User: The target is a bacterial TipAS antibiotic-recognition domain-containing protein, possibly just one domain of it. Where does this 71-residue minibinder sit on it?

Target: MLSLEGRDMMTAEATNDAEARVKAASTHLYEAMTHHFGPLDLGAHQPIVRAISEYAQRNREHDDAGIQQASAHVYEALSRHFGPLDLAANDPLVKALAEYGDACRAAGLKA

Starting binder: MSEEEKRDTLDVYSDLVDRLEEFLKNFPPGSPERRRIAQKAHLFFMGVVAPLVGPTDERFIRIGAKYAALI

Structure prediction before any mutation:
């Protein structure tokens, strides 16, 4: 089932428009992230990739204490790489986040 | 990055967004602090996962919608 579709009482044209709006908003948000941080190359994000792998392993083992530690490591690695996010109310990133949320709500996502 | 690693990353973020939702219950609905935490987590998700699967991937968008609902 496509999570982008609110299938209850929509026309096919309205459904396609809502899905296209979500994809456009997602693309614009990603482009805004890239503009703010420069090219996002996960090959250079080894600590982040390692932390995610540790989380996945602890999750498979159902190790609650290990999962909490791995989660902290993921967020620490993200904060180190991306730095403090200074999100003023009129920041292009904040606007792109809001448009993405609006598009998702119009498409009926997250019911 | 292998397809298995991409799937693991999506699985991790599906789990992380659910844990974030539970954590945010510690903040009043509509509070600026709750909003800031959710926005930051959404941007972190975007920065890690969008390069791996593309910003139009259906599972990526589904997880992103969960993040957006927390803001």
């Amino acid at each position: 089932m496509l999570s982008l579709e609110g299938r209850d009482m929509m026309t096919a044209e309205a459904t396609n428009d809502a899905e296209a709006r979500v994809k456009a908003a997602s693309t614009h948000l990603y482009e805004a992230m890239t503009h703010h941080f420069g090219p996002l190359d996960l090959g250079a994000h080894q600590p982040i990739v390692r932390a995610i792998s540790e989380y996945a392993q602890r999750n498979r083992e159902h190790d609650d204490a290990g999962i909490q530690q791995a989660s902290a490591h993921v967020y620490e690695a993200l904060s180190r790489h991306f730095g403090p996010l200074d999100l003023a109310a009129n920041d292009p990133l904040v606007k792109a986040l809001a448009e993405y949320g609006d598009a998702c709500r119009a498409a009926g996502l997250k019911a | 990055m292998s397809e298995e690693e991409k799937r693991d990353t999506l699985d991790v973020y599906s789990d992380l967004v659910d844990r974030l939702e539970e954590f945010l219950k510690n903040f009043p609905p509509g509070s600026p602090e709750r909003r800031r935490i959710a926005q930051k987590a959404h941007l972190f998700f975007m920065g890690v996962v969008a390069p791996l699967v593309g910003p139009t991937d259906e599972r990526f968008i589904r997880i992103g919608a969960k993040y957006a609902a927390l803001i």

Advisor: The site is largely helical and hydrophobic. Binder helix 1 lies against target I52 and Y55, helix 2 against Y30, L78, F82 and L97, and the following loop and helix 3 against K23, Y100 and C104. All structures and outcomes here are computed, not measured. Each step is compared with the reference, the best design so far.

User: What does I61→W + A65→Q do? In helix 3, I61 touches target V22 and K23, A65 touches target C104 and L109, and both have backbone hydrogen bonds with target Y100.

Advisor: The pair ranks lower, so the start remains the reference. The variant cannot be placed reliably on the target, leaving crowding by the larger side chains only a guess.

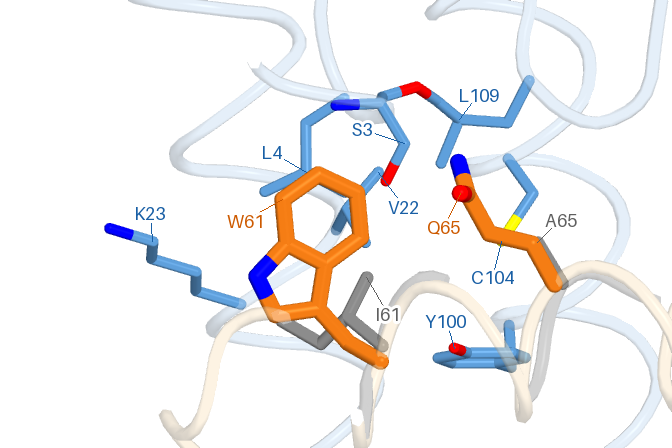
I61→W + A65→Q overlaid on the reference pose, with old side chains gray, new ones orange, and target residues including V22, Y100 and C104 blue. In every panel, a dashed line is a polar contact in that particular model; the discussion ignores those that don't recur across predictions.

User: And T56→I, where the loop threonine rests against target K23?

Advisor: It is predicted to bind much more tightly and becomes the reference. I56 keeps the same partner, while binder P51 gains target L40. Isoleucine probably suits the hydrocarbon stretch of the lysine better than polar threonine does.

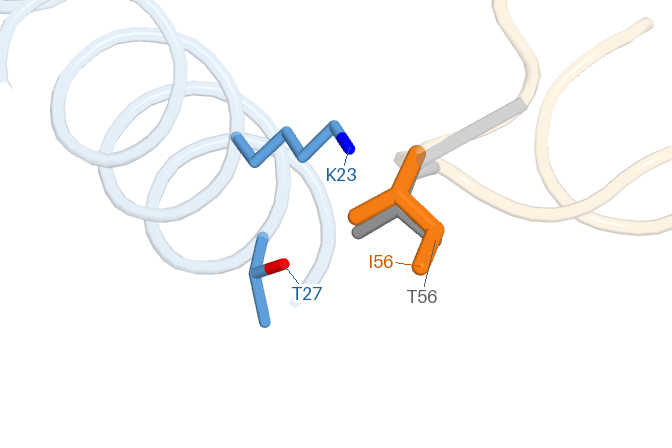
T56→I beside target K23 and T27.

User: T9 in helix 1 touches target I52. How does T9→W fare?

Advisor: The calculation strongly disfavors it. Tryptophan also reaches target L42 and V49, but binder A65 loses its backbone hydrogen bond with target Y100. The bulky ring may shift how the whole binder sits.

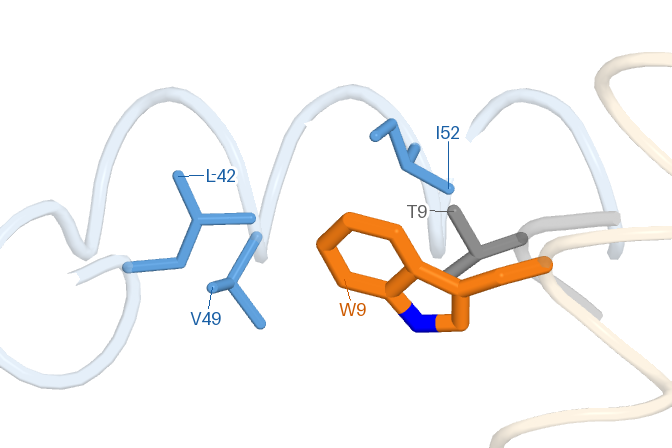
T9→W with target L42, V49 and I52.

User: What about F23→K + M46→F? Binder F23 has no lasting target contact, while M46 in helix 2 meets target L29, Y30 and M33.

Advisor: This ranks higher, and both replacements carry forward. Binder K23 also lacks a steady partner. F46 keeps target L29 and Y30 and trades M33 for S26 and Y100. A ring may fit well between the tyrosines, though either replacement could contribute.

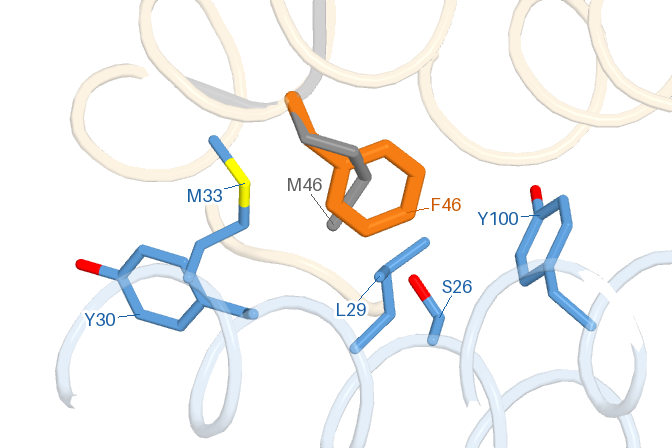
M46→F among target S26, L29, Y30, M33 and Y100.

User: Consider F44→S + F46→L. F44 lies against target L78, S79, F82 and L85, and F46 has the partners just described.

Advisor: Much weaker binding is predicted. S44 retains only target L78, and L46 only target L29. Removing both rings likely strips much of the hydrophobic packing from helix 2.

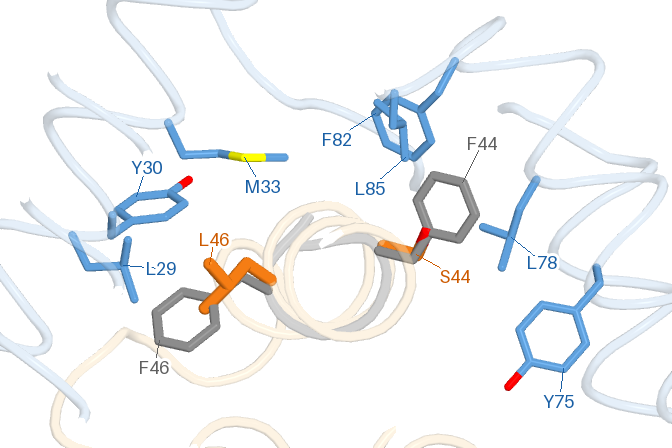
F44→S + F46→L with target L29, Y30, L78 and F82.

User: A50 touches target Y30, and I56 target K23. What follows from A50→G + I56→T?

Advisor: It is expected to reduce affinity. G50 only grazes the tyrosine, while T56 still meets the lysine. Undoing the favored isoleucine probably costs something, and glycine may also loosen helix 2.

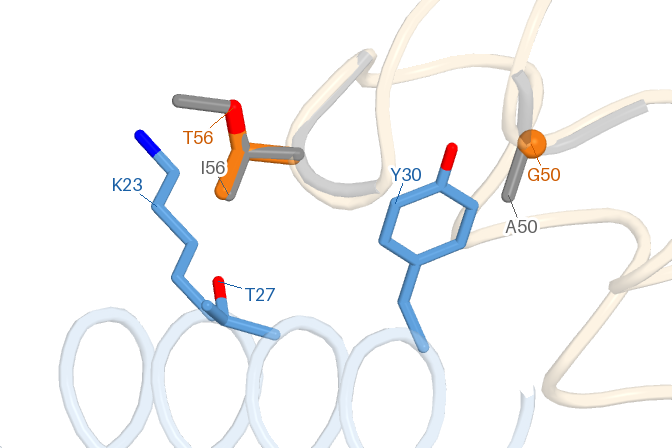
A50→G + I56→T near target K23, T27 and Y30.

User: How about R36→V + V48→L in helix 2? R36 brushes target D86, and V48 sits against target L42 and I48.

Advisor: The variant ranks far lower. V36 has no stable contact, L48 meets target H45, I48 and L78, and binder F44 loses target L85. Leucine may disturb the local fit, though the lost charge could matter too.

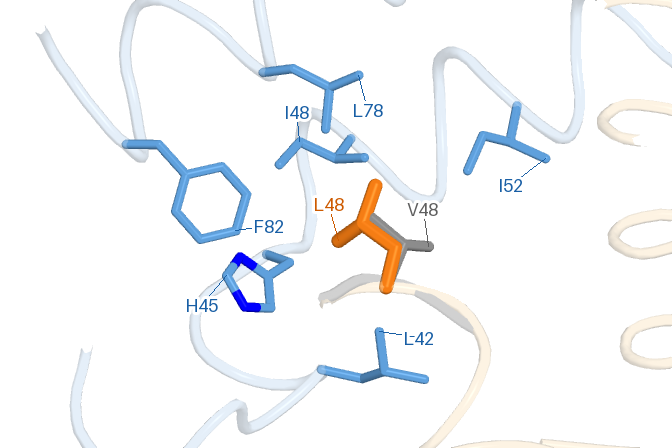
V48→L with target L42, H45, I48 and L78.

User: And F46→M + I61→L? F46 contacts target S26, L29, Y30 and Y100; I61 contacts target V22 and has a backbone hydrogen bond with Y100.

Advisor: The calculation disfavors it. L61 adds packing against target K23 and Y100, while M46 regains target M33 but gives up S26 and Y100. Losing the ring may outweigh anything leucine adds.

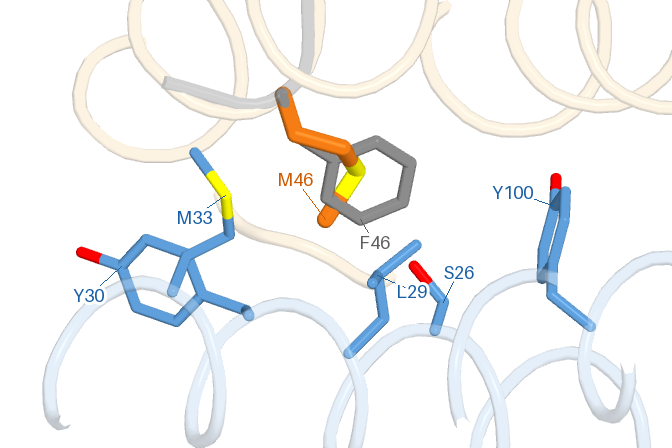
F46→M amid target S26, L29, Y30, M33 and Y100.

User: In helix 3, A65 rests on target C104 and L109, and K66 on target A111. What does A65→G + K66→R do?

Advisor: It is predicted to bind far more weakly. R66 keeps its partner, but G65 hardly reaches the target. The alanine methyl plausibly provides both packing and helix stability, although its role is not isolated.

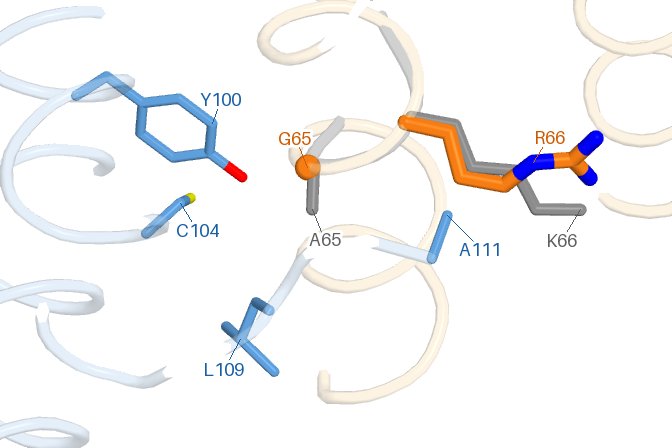
A65→G + K66→R beside target Y100, C104, L109 and A111.

User: What about F44→E, at the ring touching target L78, S79, F82 and L85?

Advisor: That ranks far below the reference. No dependable bound arrangement emerges, so the new contacts are unknown. In this sequence, placing a charge against a mostly nonpolar patch may be costly.

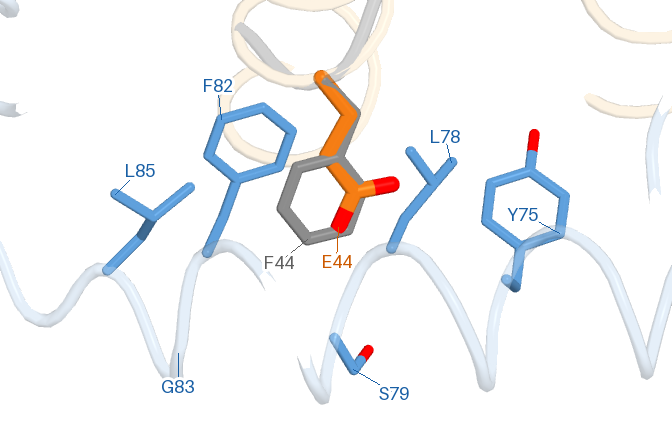
F44→E overlaid on the reference pose, near target L78, S79, F82 and L85.

User: And V48→L alone, where valine meets target L42 and I48?

Advisor: A large drop in affinity is expected. Leucine keeps target L42 but exchanges I48 for I52 and L78, and binder T9, L16 and L43 lose contacts. The longer side chain seems to push neighboring parts of the interface out of place.

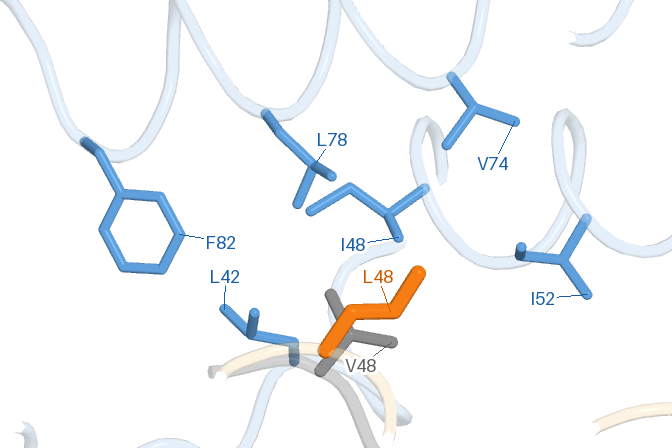
V48→L among target L42, I48, I52 and L78.

User: H42 touches target L97 and Y100, and F44 the patch around target F82. How does H42→M + F44→L compare?

Advisor: It ranks lower. M42 keeps the same partners, L44 loses target S79, and binder L43 loses target L93. Altered shape may be responsible, but these modest shifts do not single out either replacement.

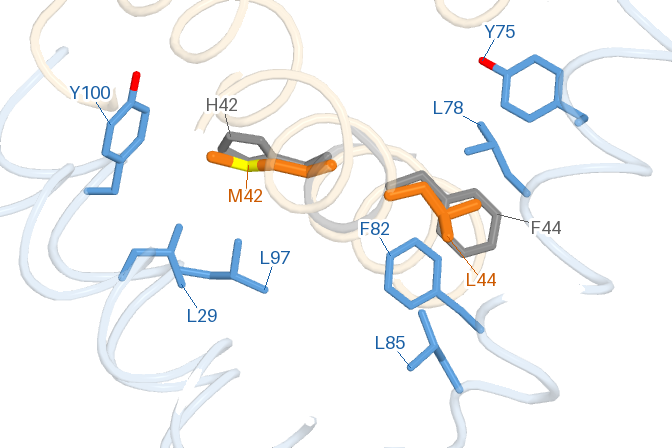
H42→M + F44→L with target L78, F82, L97 and Y100.

User: Take R19→Y + I61→Y. R19 in helix 1 hydrogen-bonds to target Y55 and touches I67, while I61 sits by target V22 and Y100.

Advisor: This is strongly disfavored by the calculation. Y61 gains contacts, including a hydrogen bond to target E19, but Y19 merely skims target S71. Losing the arginine's hydrogen bond may be the cost, or the ring at 61 may be too large.

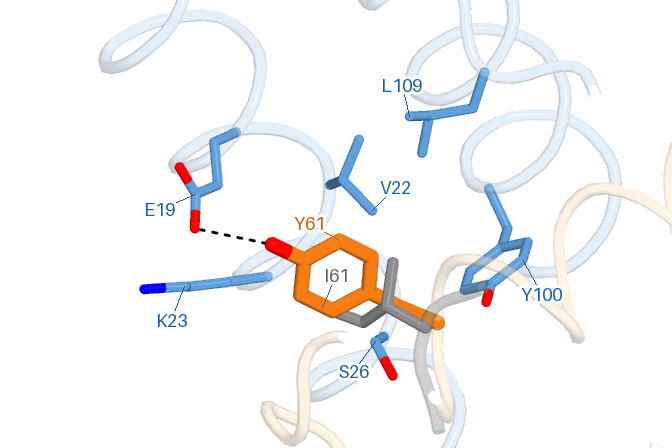
I61→Y near target E19, V22, K23, Y100 and L109.

User: Loop residue P55 lies against target S26, T27 and Y30, with a backbone hydrogen bond to S26. What happens with P55→S?

Advisor: Weaker binding is predicted. Serine keeps the backbone bond and replaces packing on target T27 with a hydrogen bond. Proline's rigidity and nonpolar ring are probably worth more here.

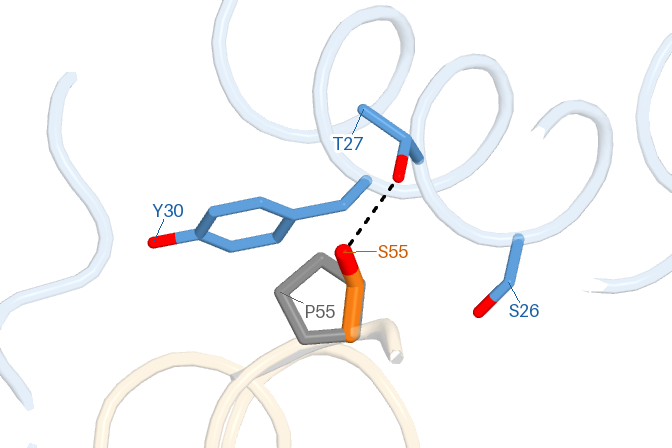
P55→S beside target S26, T27 and Y30.

User: And D8→P + K66→R? D8 touches target A56 and forms a salt bridge with R60; K66 touches target A111.

Advisor: The pair ranks much lower. P8 loses both partners, and R66 only brushes target K110. Proline removes the charge and may distort helix 1, though K66→R, present in another disfavored pair, could share the blame.

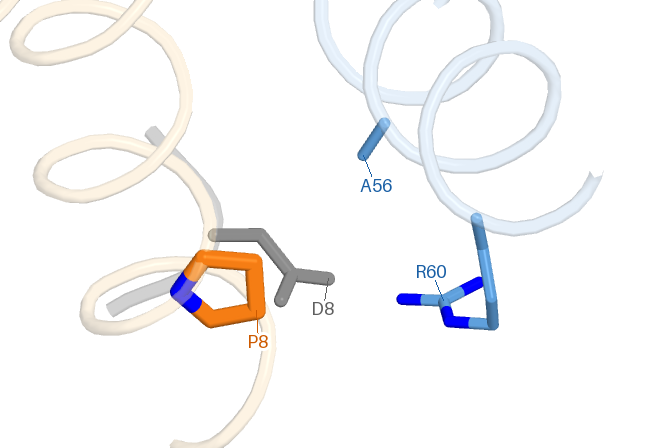
D8→P with target A56 and R60.

User: What of F60→E + A65→R? F60 in helix 3 grazes target S26 and Y100, and A65 sits against target C104 and L109.

Advisor: It is expected to reduce affinity sharply. The binder's placement is uncertain, so contacts offer no explanation. Arginine may not fit the alanine's space, or glutamate may destabilize its surroundings.

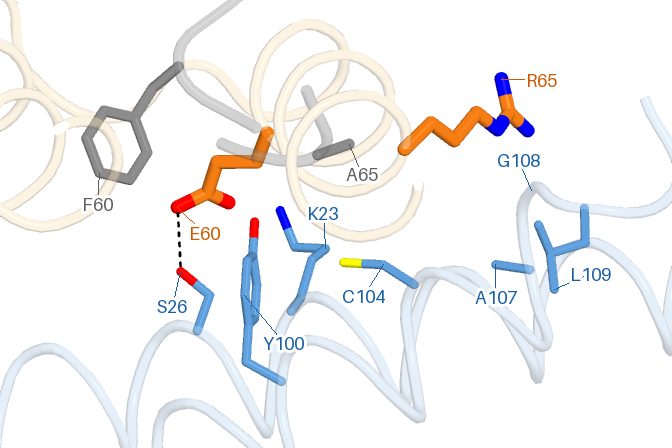
F60→E + A65→R overlaid on the reference pose, near target S26, Y100, C104 and L109.

User: T9 touches target I52, while binder K23 has no steady partner. How does T9→I + K23→F do?

Advisor: The calculation disfavors it heavily. I9 scarcely reaches target I52, F23 still makes no lasting contact, and binder L43 and F46 lose target L85 and Y100, respectively. Either replacement might alter how the helices sit.

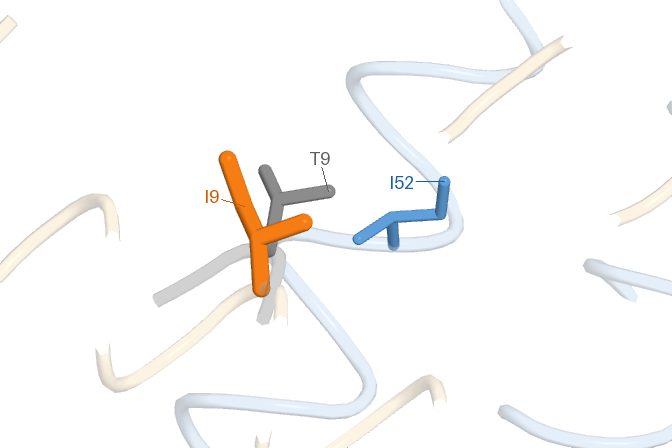
T9→I next to target I52.

User: What about F60→V + I61→L? F60 lightly touches target S26 and Y100, and I61 has its contact with target V22 and backbone bond with Y100.

Advisor: Tighter binding is predicted, making this the reference. V60 stays marginal, while L61 keeps both interactions and also packs against target Y100. Since I61→L ranks lower alongside F46→M, any benefit may depend on having F46 or a smaller neighbor at 60.

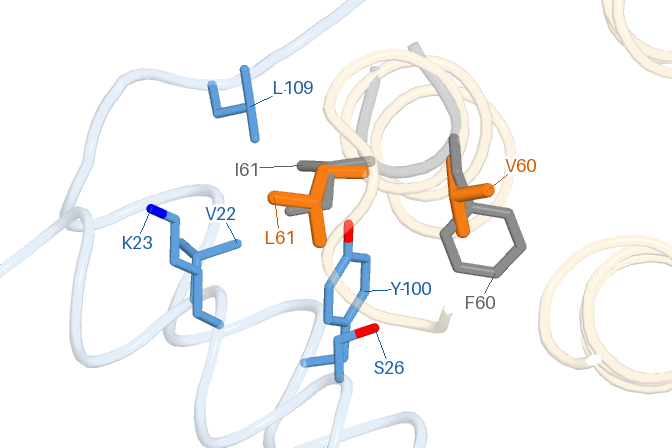
F60→V + I61→L with target V22, S26 and Y100.

User: And Q39→I + F44→E? Q39 in helix 2 meets target L97, and F44 meets target L78, S79, F82 and L85.

Advisor: This ranks higher and is kept. I39 stays on target L97, E44 touches target L78 and F82, and binder K40 gains a hydrogen bond to target S79 and contact with P84. Isoleucine may suit the leucine, and glutamate may help orient K40. Yet F44→E alone is strongly disfavored in an earlier reference, so its effect apparently depends on I39 or the replacements at 60 and 61.

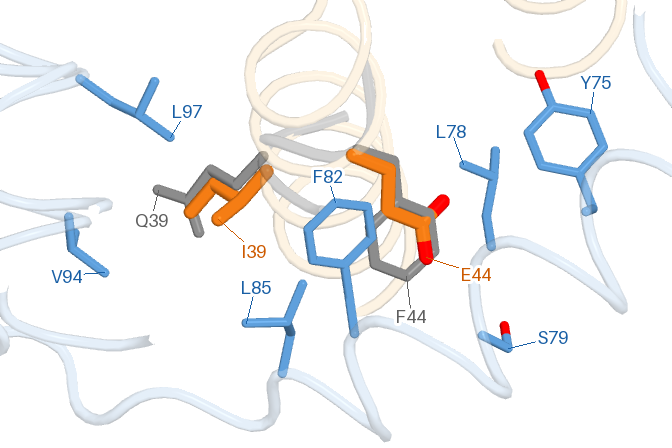
Q39→I + F44→E among target L78, S79, F82 and L97.

User: Which design is best overall?

Advisor: That one, which carries F23→K + Q39→I + F44→E + M46→F + T56→I + F60→V + I61→L. It ranks far above the start, and its interface is predicted with confidence.

Final binder: MSEEEKRDTLDVYSDLVDRLEEKLKNFPPGSPERRRIAIKAHLEFFGVVAPLVGPIDERVLRIGAKYAALI

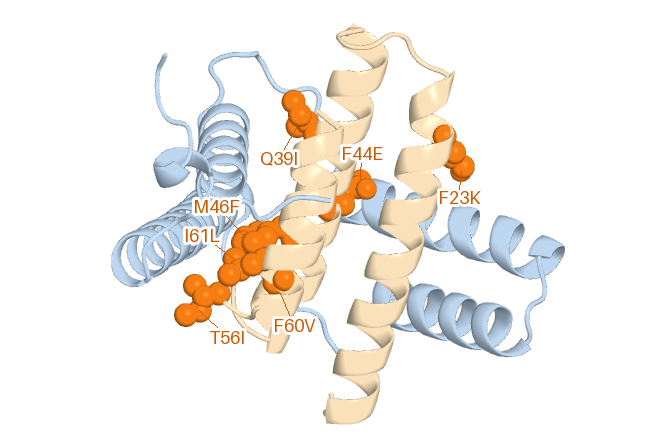
The whole final complex, with the target pale blue, the binder pale orange and side chains that differ from the start as orange spheres.

User: So what does this target want from a binder?

Advisor: The predictions favor a largely hydrophobic helix 2, with I39, H42 and L43 against target L97, an aromatic F46 against target L29 and Y30, and a compact V48 against target L42 and I48. In the loop they favor proline at 55 and isoleucine at 56, the only gain traced to a single replacement. Helix 3 does best with aliphatic L61 by target V22 and Y100 and small A65 by target C104 and L109. Helix 1 keeps T9 on target I52, with V12 and L16 packing against target Y55 and D15 and R19 hydrogen-bonding to it.

The calculation disfavors tryptophan at 9, leucine at 48 and serine at 55. Paired replacements also argue, less directly, against glycine or proline in the helices, large rings at 61 and long side chains at 65. Position 44 depends on context, with phenylalanine favored except in the final combination. Throughout, the predictions appear to reward fit more than added contacts.